Substitutions in a nanobody directed at a Lachnospira HicB-family protein

The target is a predicted nuclease of the RNase H fold, HicB family, from Lachnospira, possibly a single domain of it: MKSVDYYNDLPYKVRIIPNKTKDTFTVAYPELPEVISEGKTIEEALNKAKKAKYEWLSLAVKNGTKIVEPD

The starting binder is a 124-residue nanobody (VHH): QVKLEESGGGLVQAGGSLRLSCAASERTVSDHNMAWFRQAPGAEREFVAVILPGGGITYYADSVKGRFTISRDNAKVTVYLQMNNLKREDTAVYFCAVSKLSFIPRKPVQYDYWGQGTQVTVSS

Folding the sequences together gives this model.
């Protein structure tokens, strides 16, 4: 099993979606569908998403869960 | 110790509506994911919906999309489930749950705290 740092450094695609109703931004990783975050600014949403990505990857490596790699 | 208390269950005719509530005993729950699961007799607990701490991100099981709405009131440390157009298949004990994970938790094992459950019965 590859390390968490190996996966964390892979170039996963990032999607930034404005939520006009709430004046917020959603950041998602399409290839890691459980990792999605929201912030009042793009920077805040991205920082939250990076933290959530690392946490998800850490648990996936620990538990032997299959981790999709980006193309 | 976080305690979760569900309310609002009951008997309702098919096509009807119910609103479930779940209040948490600890303020810190406002920083965590809150969710609803359900369990029919003889079945395993099934994910229904989750709402992230900011309240802007929700995720629903396919079987309830468009009919159920999850929401939260962080001042009251309470999560709600508005259930519309109820079907017989929605009959179950509904459980409130809380997860400290930063990503969307959809499996029961990913949840740290559970309520006792509230019965929802949908009659024909």

The site spans a strand of the target, around Val35 to Glu38, and a helical surface that includes Ala52, Glu55, Trp56 and Leu59. In the binder's CDR2, the Gly56 backbone hydrogen-bonds to target Glu38, and Ile57 lies along Ile36, Ser37 and Glu38. In CDR3, Ser102 hydrogen-bonds to target Glu55, Phe103 sits between strand and helix, and Ile104 pairs its backbone with that of target Glu34.

Each chain is numbered sequentially, without an antibody numbering scheme. All structures and outcomes here come from computation, not experiment. Each candidate carries substitutions in the best binder so far, called the parent, and is compared with it.

1. The interaction made by the Y59F+S102R variant is predicted to gain greatly in strength over the parent. In CDR2, Phe59 rests on target Ile36, where tyrosine had no lasting contact. Arg102 keeps serine's backbone hydrogen bond to target Glu55, adds a salt bridge to it, and lays its long side chain against Lys51, Ala52 and Glu55. Either change could contribute, and both pass into the new parent.

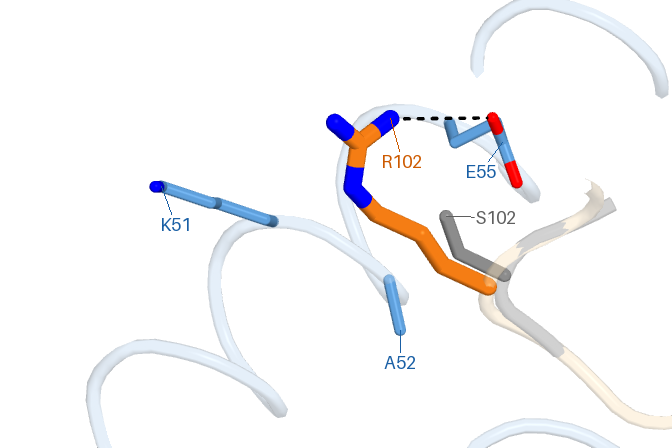
S102R beside target Lys51, Ala52 and Glu55, with the old side chain gray, the new one orange and target residues blue. Only one of the repeated predictions is pictured each time, with dashes for its possible hydrogen bonds; a bond that most other predictions lack is treated as absent in the text.

2. L101G+R102K is a large predicted loss for binding. The parent's Leu101, in CDR3, only grazes target Glu55 and Leu59, while Arg102 holds the helix. The variant has no reliable modelled pose, so its contacts cannot be read. Glycine may loosen the loop, or lysine may replace arginine poorly despite sharing its charge.

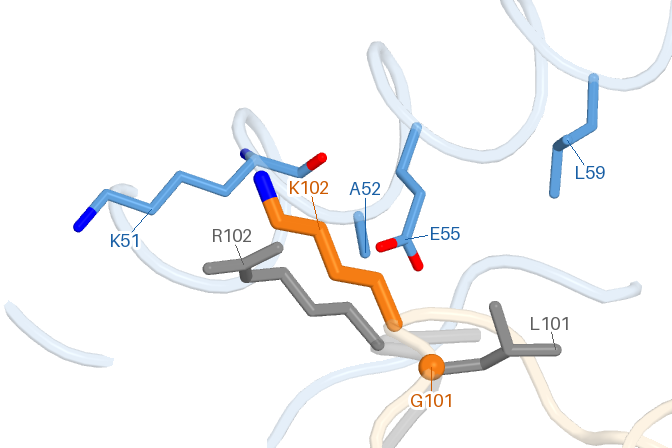
L101G+R102K laid onto the parent's pose, near target Lys51, Ala52, Glu55 and Leu59.

3. Once Q110F is introduced, the nanobody is predicted to become a much weaker binder. Neither glutamine nor phenylalanine at this CDR3 position keeps contact with the target, although binder Leu101 now settles against target Glu55 and Leu59. The contacts do not explain the loss.

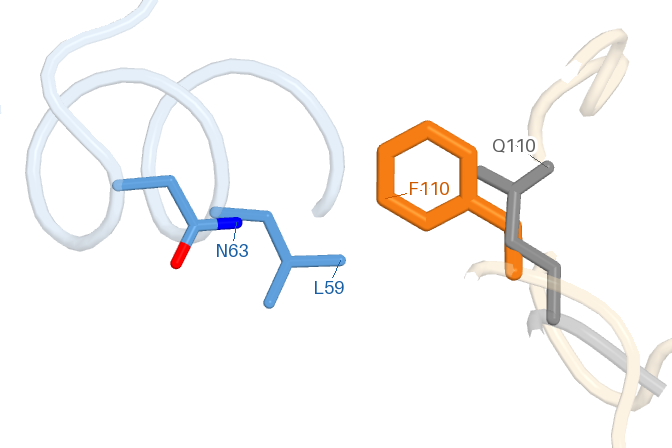
Q110F with target Leu59 and Asn63.

4. For F59K+R102H, the predicted result is near parity with the parent, which is retained. Lys59 only brushes target Ile36, on which phenylalanine rested. His102 gives up the salt bridge and the contact with target Lys51, but still lies against Ala52 and Glu55 and hydrogen-bonds to the latter. In this combination, at least, the salt bridge appears dispensable.

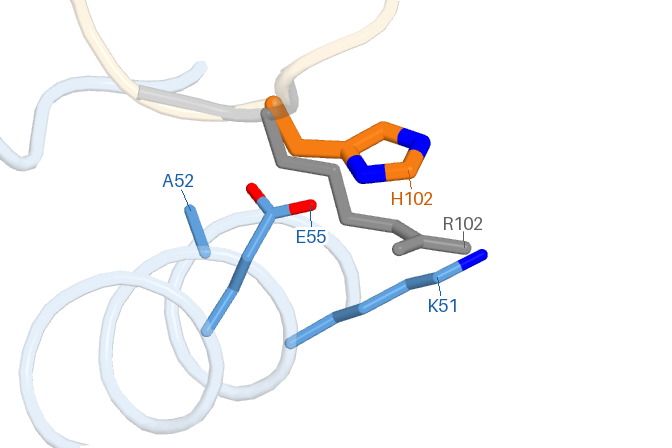
R102H with target Lys51, Ala52 and Glu55.

5. The F103M variant loses predicted strength against the parent. Phe103 contacts target Glu34, Glu55, Trp56 and Leu59. Methionine keeps the packing on Glu34 and Trp56 only, and gains a backbone hydrogen bond to Glu55, against which binder Leu101 now rests. A flexible chain probably fills this partly hydrophobic space less well than a flat ring.

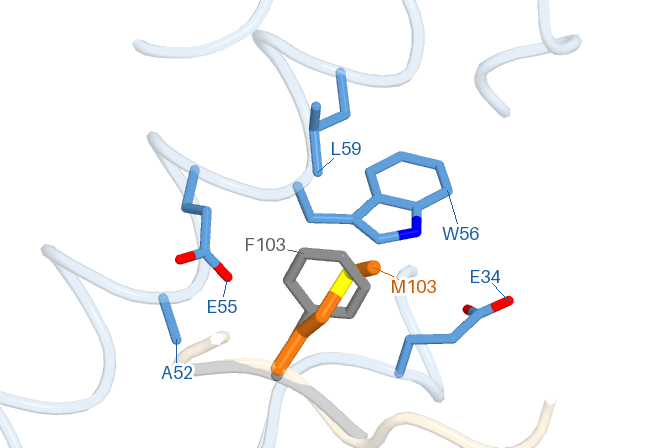
F103M among target Glu34, Ala52, Glu55, Trp56 and Leu59.

6. G56D+L101R is a computed loss for binding. Asp56 trades glycine's backbone bond to target Glu38 for a hydrogen bond to Asn19 and a salt bridge to Lys22, but brings its negative charge close to Glu38. Arg101 forms a salt bridge to target Glu55 and lies on Leu59, both of which leucine scarcely reached. Repulsion from Glu38 may outweigh these additions, though neither substitution is tested alone.

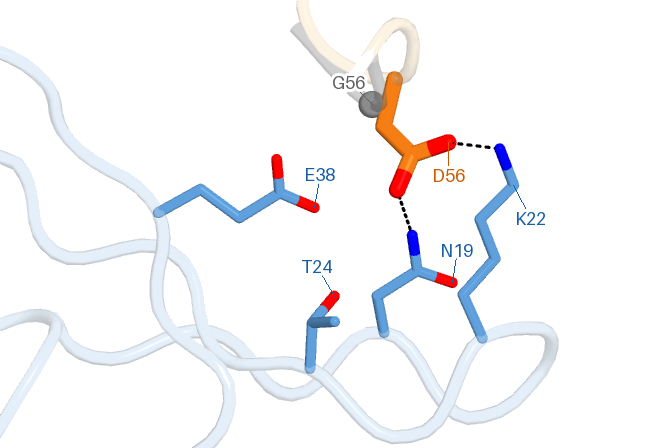
G56D with target Asn19, Lys22, Thr24 and Glu38.

7. With R102S, the nanobody is expected to bind more weakly. Serine still hydrogen-bonds to target Glu55 and touches Ala52, but the salt bridge and the packing on Lys51 and Glu55 disappear. Binder Phe103 picks up target Val35 without making good the loss. This reversal isolates position 102 and shows that arginine contributes to the predicted gain in candidate 1.

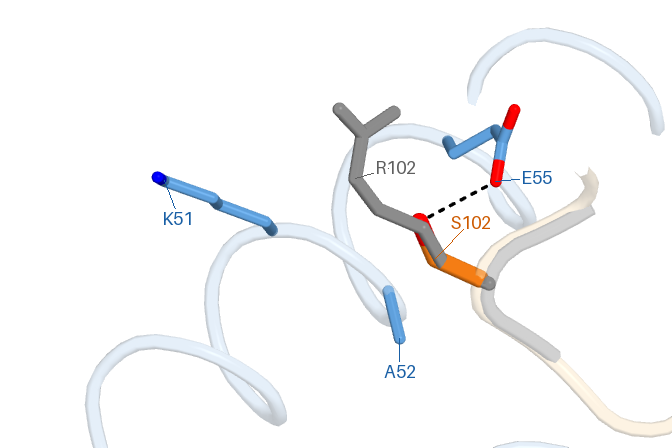
R102S with target Lys51, Ala52 and Glu55.

8. Binding of the I57N+L101F variant is predicted to fall below the parent's. Asn57 replaces isoleucine's packing along target Ile36, Ser37 and Glu38 with hydrogen bonds to Thr26 and Glu38. Phe101 makes fuller contact with target Glu55 and Leu59 than leucine does. Lost nonpolar cover on the strand is a plausible cause, since polar groups must shed water before they can pair.

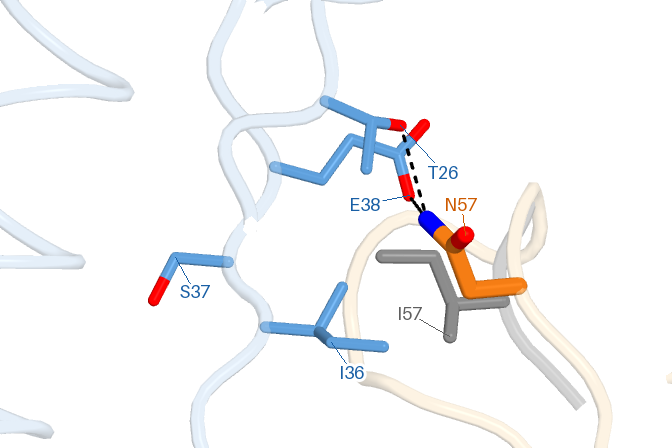
I57N with target Thr26, Ile36, Ser37 and Glu38.

9. The interaction made by L101Y+I104Y loses strength in the model. Tyr101 leans on target Glu55 and Leu59, which leucine only skims. Tyr104 preserves the backbone pairing and packing with target Glu34 but lacks isoleucine's contact with Ile36. A compact, branched side chain may suit that spot better, although position 101 could share the blame.

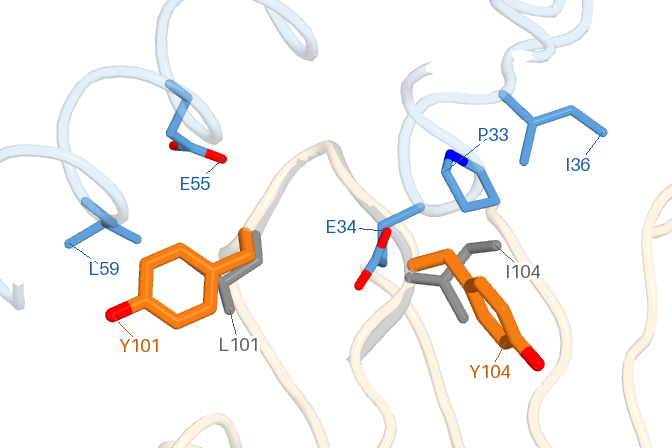
L101Y+I104Y with target Glu34, Ile36, Glu55 and Leu59.

10. G54Q+R102F is a predicted loss for binding. In CDR2, Gln54 rests on target Glu38, which glycine hardly reaches. Phe102 covers the same helical residues as arginine and keeps the backbone bond, but its ring offers the Glu55 carboxylate no polar partner. That may be the cost, or position 54 may need glycine's flexibility. New packing by binder Ile57 on target Thr26, and by binder Leu101 on target Glu55, does not compensate.

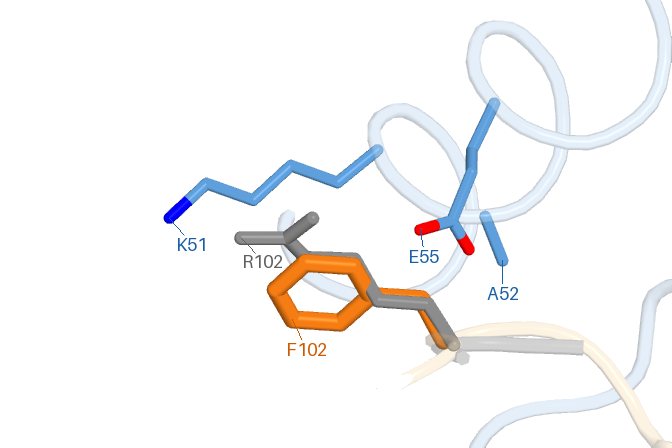
R102F with target Lys51, Ala52 and Glu55.

11. Once G55S is introduced, predicted binding becomes far weaker. Gly55, in CDR2, is only marginally in contact with target Lys22 and Glu38, whereas serine lies against Lys22 and hydrogen-bonds to Glu38. However, binder Gly56 loses its own bond to Glu38, and binder Ile57 leaves target Ile36. The new side chain seems to displace the loop, at a cost that added contact between binder Phe103 and target Val35 cannot repay.

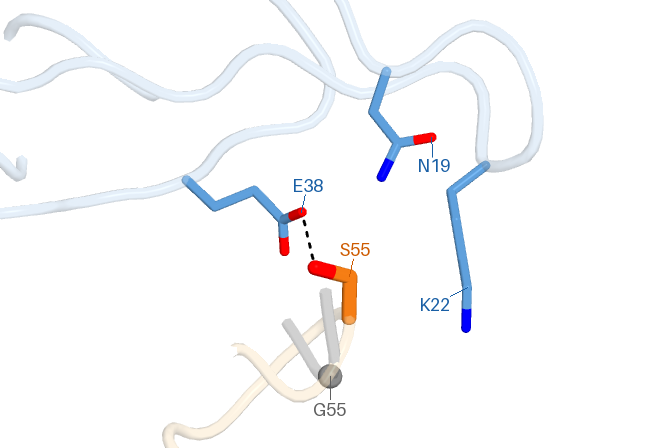
G55S with target Asn19, Lys22 and Glu38.

12. For G55Y, the computed result is a loss relative to the parent. Tyrosine reaches much further than glycine, lying across target Thr24, Glu38, Gly39 and Lys40 and hydrogen-bonding to Lys22 and Glu44. Yet binder Gly56 and Ile57 lose the same contacts as in candidate 11. A small and a large side chain thus disturb the same neighbours, suggesting that the loop needs glycine here.

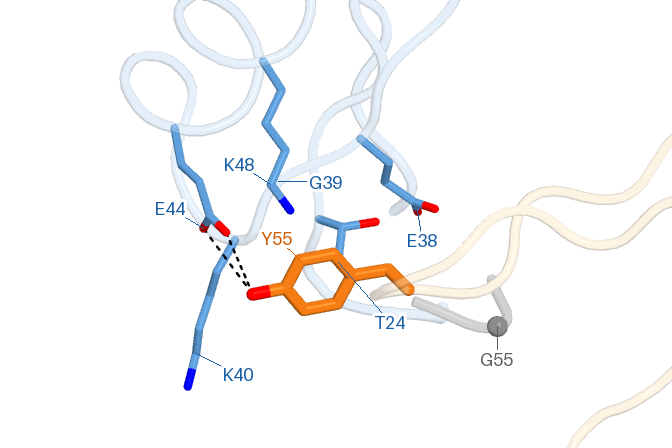
G55Y, with the parent laid onto the new pose, near target Thr24, Glu38, Gly39, Lys40 and Glu44.

13. The G56S+F59V variant gains predicted strength over the parent. Where glycine bonded to target Glu38 through its backbone, Ser56 hydrogen-bonds to both Asn19 and Glu38. Val59 gives up phenylalanine's contact with target Ile36. The neutral hydroxyl is the likelier source of the gain, since it joins this polar cluster without repelling Glu38, but the effects are not separated. Both substitutions are carried forward.

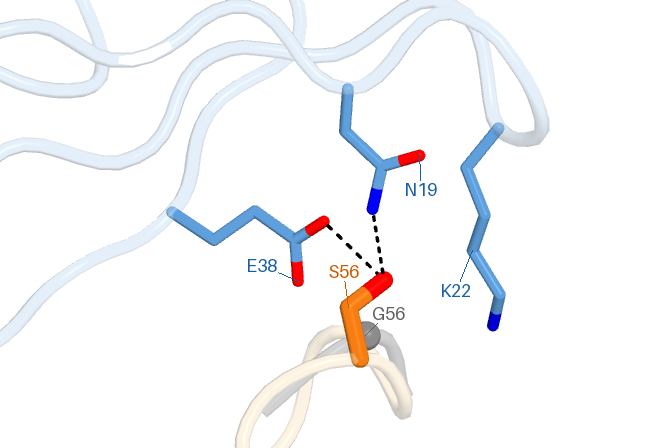
G56S with target Asn19, Lys22 and Glu38.

14. H32Y is predicted to be roughly binding-neutral. This CDR1 position makes no sustained contact with the target as either histidine or tyrosine, so little change is unsurprising. The parent keeps His32.

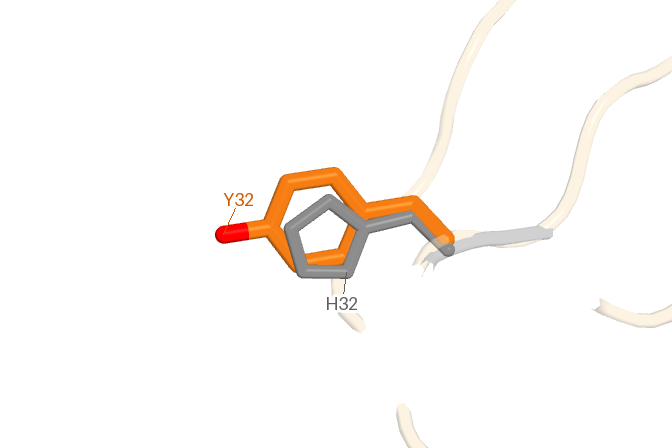
H32Y, with no target residue close enough to be drawn.

15. With L101K+F103W, the nanobody becomes a much weaker binder in the model. Lys101, like leucine, only grazes target Glu55. Trp103 retains phenylalanine's contacts with target Glu34, Glu55, Trp56 and Leu59 and adds a hydrogen bond to Glu55. The larger ring may fit awkwardly, or lysine may be unfavorable, but the contacts alone do not account for the drop.

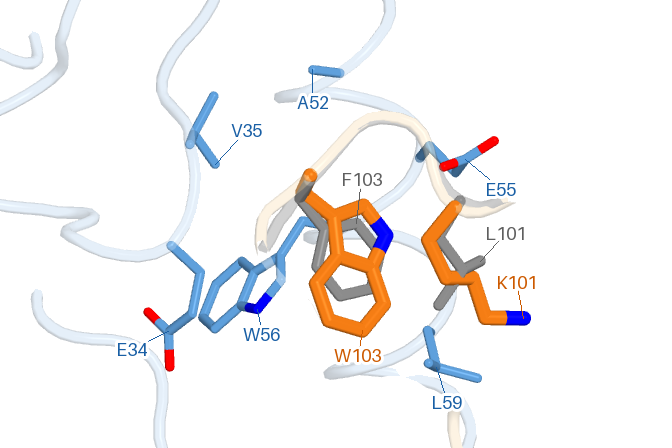
L101K+F103W with target Glu34, Val35, Glu55, Trp56 and Leu59.

16. When Q110F is examined in the current parent, the prediction is again a loss, though smaller than in candidate 3. Phenylalanine just reaches target Leu59, whereas glutamine has no steady partner, and binder Leu101 again settles on target Glu55 and Leu59. The repeated loss hints at an indirect effect on the shape of CDR3.

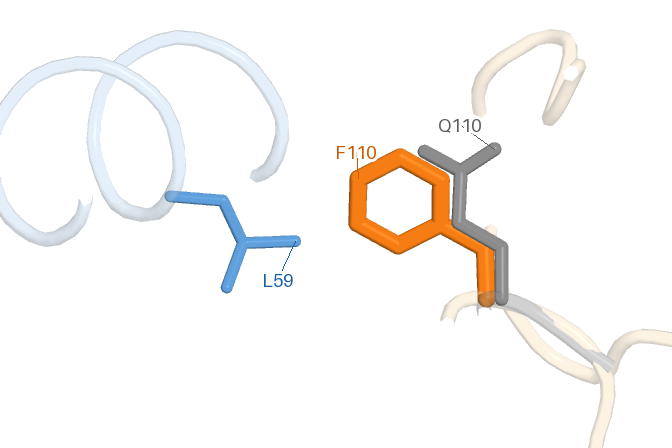
Q110F with target Leu59.

17. The I104N variant is predicted to lose much of the parent's strength. Ile104 pairs its backbone with target Glu34 and packs against Glu34 and Ile36, but with asparagine no dependable pose emerges. Isoleucine favors an extended backbone and offers a nonpolar surface, so asparagine may undermine both the pairing and the packing.

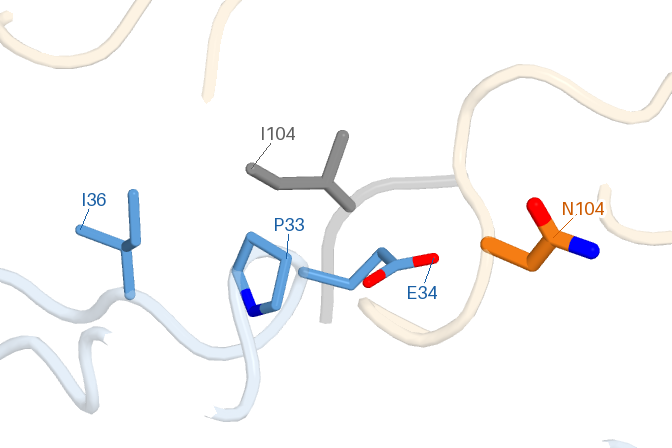
I104N laid onto the parent's pose, near target Pro33, Glu34 and Ile36.

18. S56D+R102S is a large computed loss for binding. Asp56 keeps the hydrogen bond to target Asn19, adds one to Thr24 and forms a salt bridge with Lys22, but it now faces Glu38 with a like charge where serine made a bond. Ser102 sheds arginine's salt bridge and much of its packing on the helix. Candidate 7 shows that R102S is costly alone, and the aspartate probably deepens the loss.

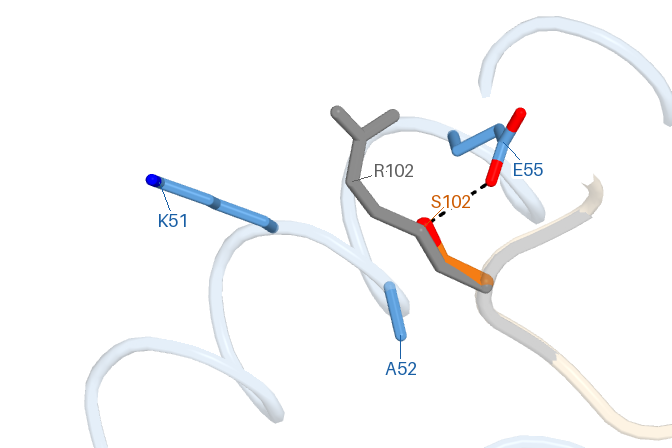
R102S with target Lys51, Ala52 and Glu55.

19. Once L52G is introduced, the nanobody is predicted to become a tighter binder. Leu52, in CDR2, only brushes target Ile36, and glycine makes no lasting contact. Binder Ile104 also loses its side-chain packing on target Glu34 and Ile36. These contact changes do not explain the gain, though removing bulk may let CDR2 settle differently. The substitution is kept.

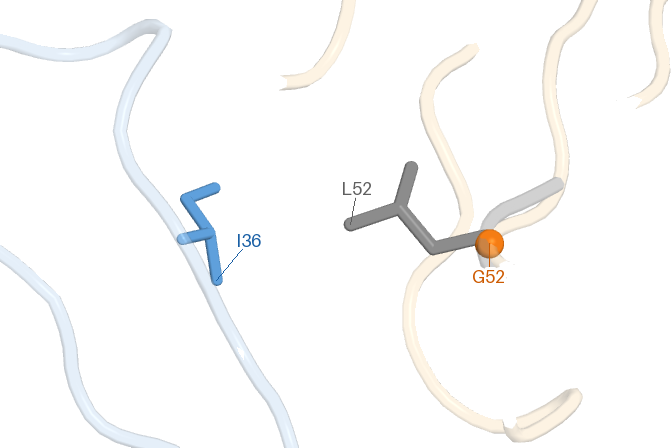
L52G with target Ile36.

Candidate 19 is the best design overall. It differs from the start by L52G+G56S+Y59V+S102R and is predicted to bind far better, with a confidently modelled interface.

Its sequence is: QVKLEESGGGLVQAGGSLRLSCAASERTVSDHNMAWFRQAPGAEREFVAVIGPGGSITVYADSVKGRFTISRDNAKVTVYLQMNNLKREDTAVYFCAVSKLRFIPRKPVQYDYWGQGTQVTVSS

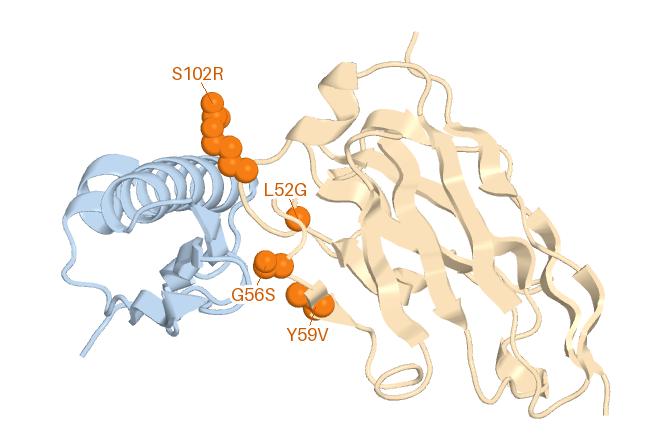
The final complex, with the target pale blue, the binder pale orange and the side chains that differ from the start as orange spheres.

On the target's strand side, the predictions favor a compact CDR2 with glycine at binder positions 52, 54 and 55. In the final model, the backbones of Gly54 and Gly55 hydrogen-bond to target Lys22. Position 56 suits a small, neutral hydrogen-bonding residue, with serine engaging target Asn19, Lys22 and Glu38. Position 57 suits a nonpolar side chain lying along target Ile36 to Glu38, while position 59 need not touch the target.

Toward the helix, the predictions favor a side chain at binder position 102 that packs on target Ala52 and Glu55 and has a polar end. Arginine is the best supported, although the final model shows its packing and backbone bond without the salt bridge, and histidine may serve. Phenylalanine is preferred at 103, against target Val35, Trp56 and Leu59, and isoleucine at 104, where the backbone pairs with target Glu34.

The predictions argue against a side chain at binder position 55, a negative charge near target Glu38, asparagine at 104 and phenylalanine at 110. No replacement of binder Leu101 helps, though each is tested alongside another change. Added contacts repeatedly fail to improve predicted binding when they come at the expense of those that hold the loops against the strand and helix.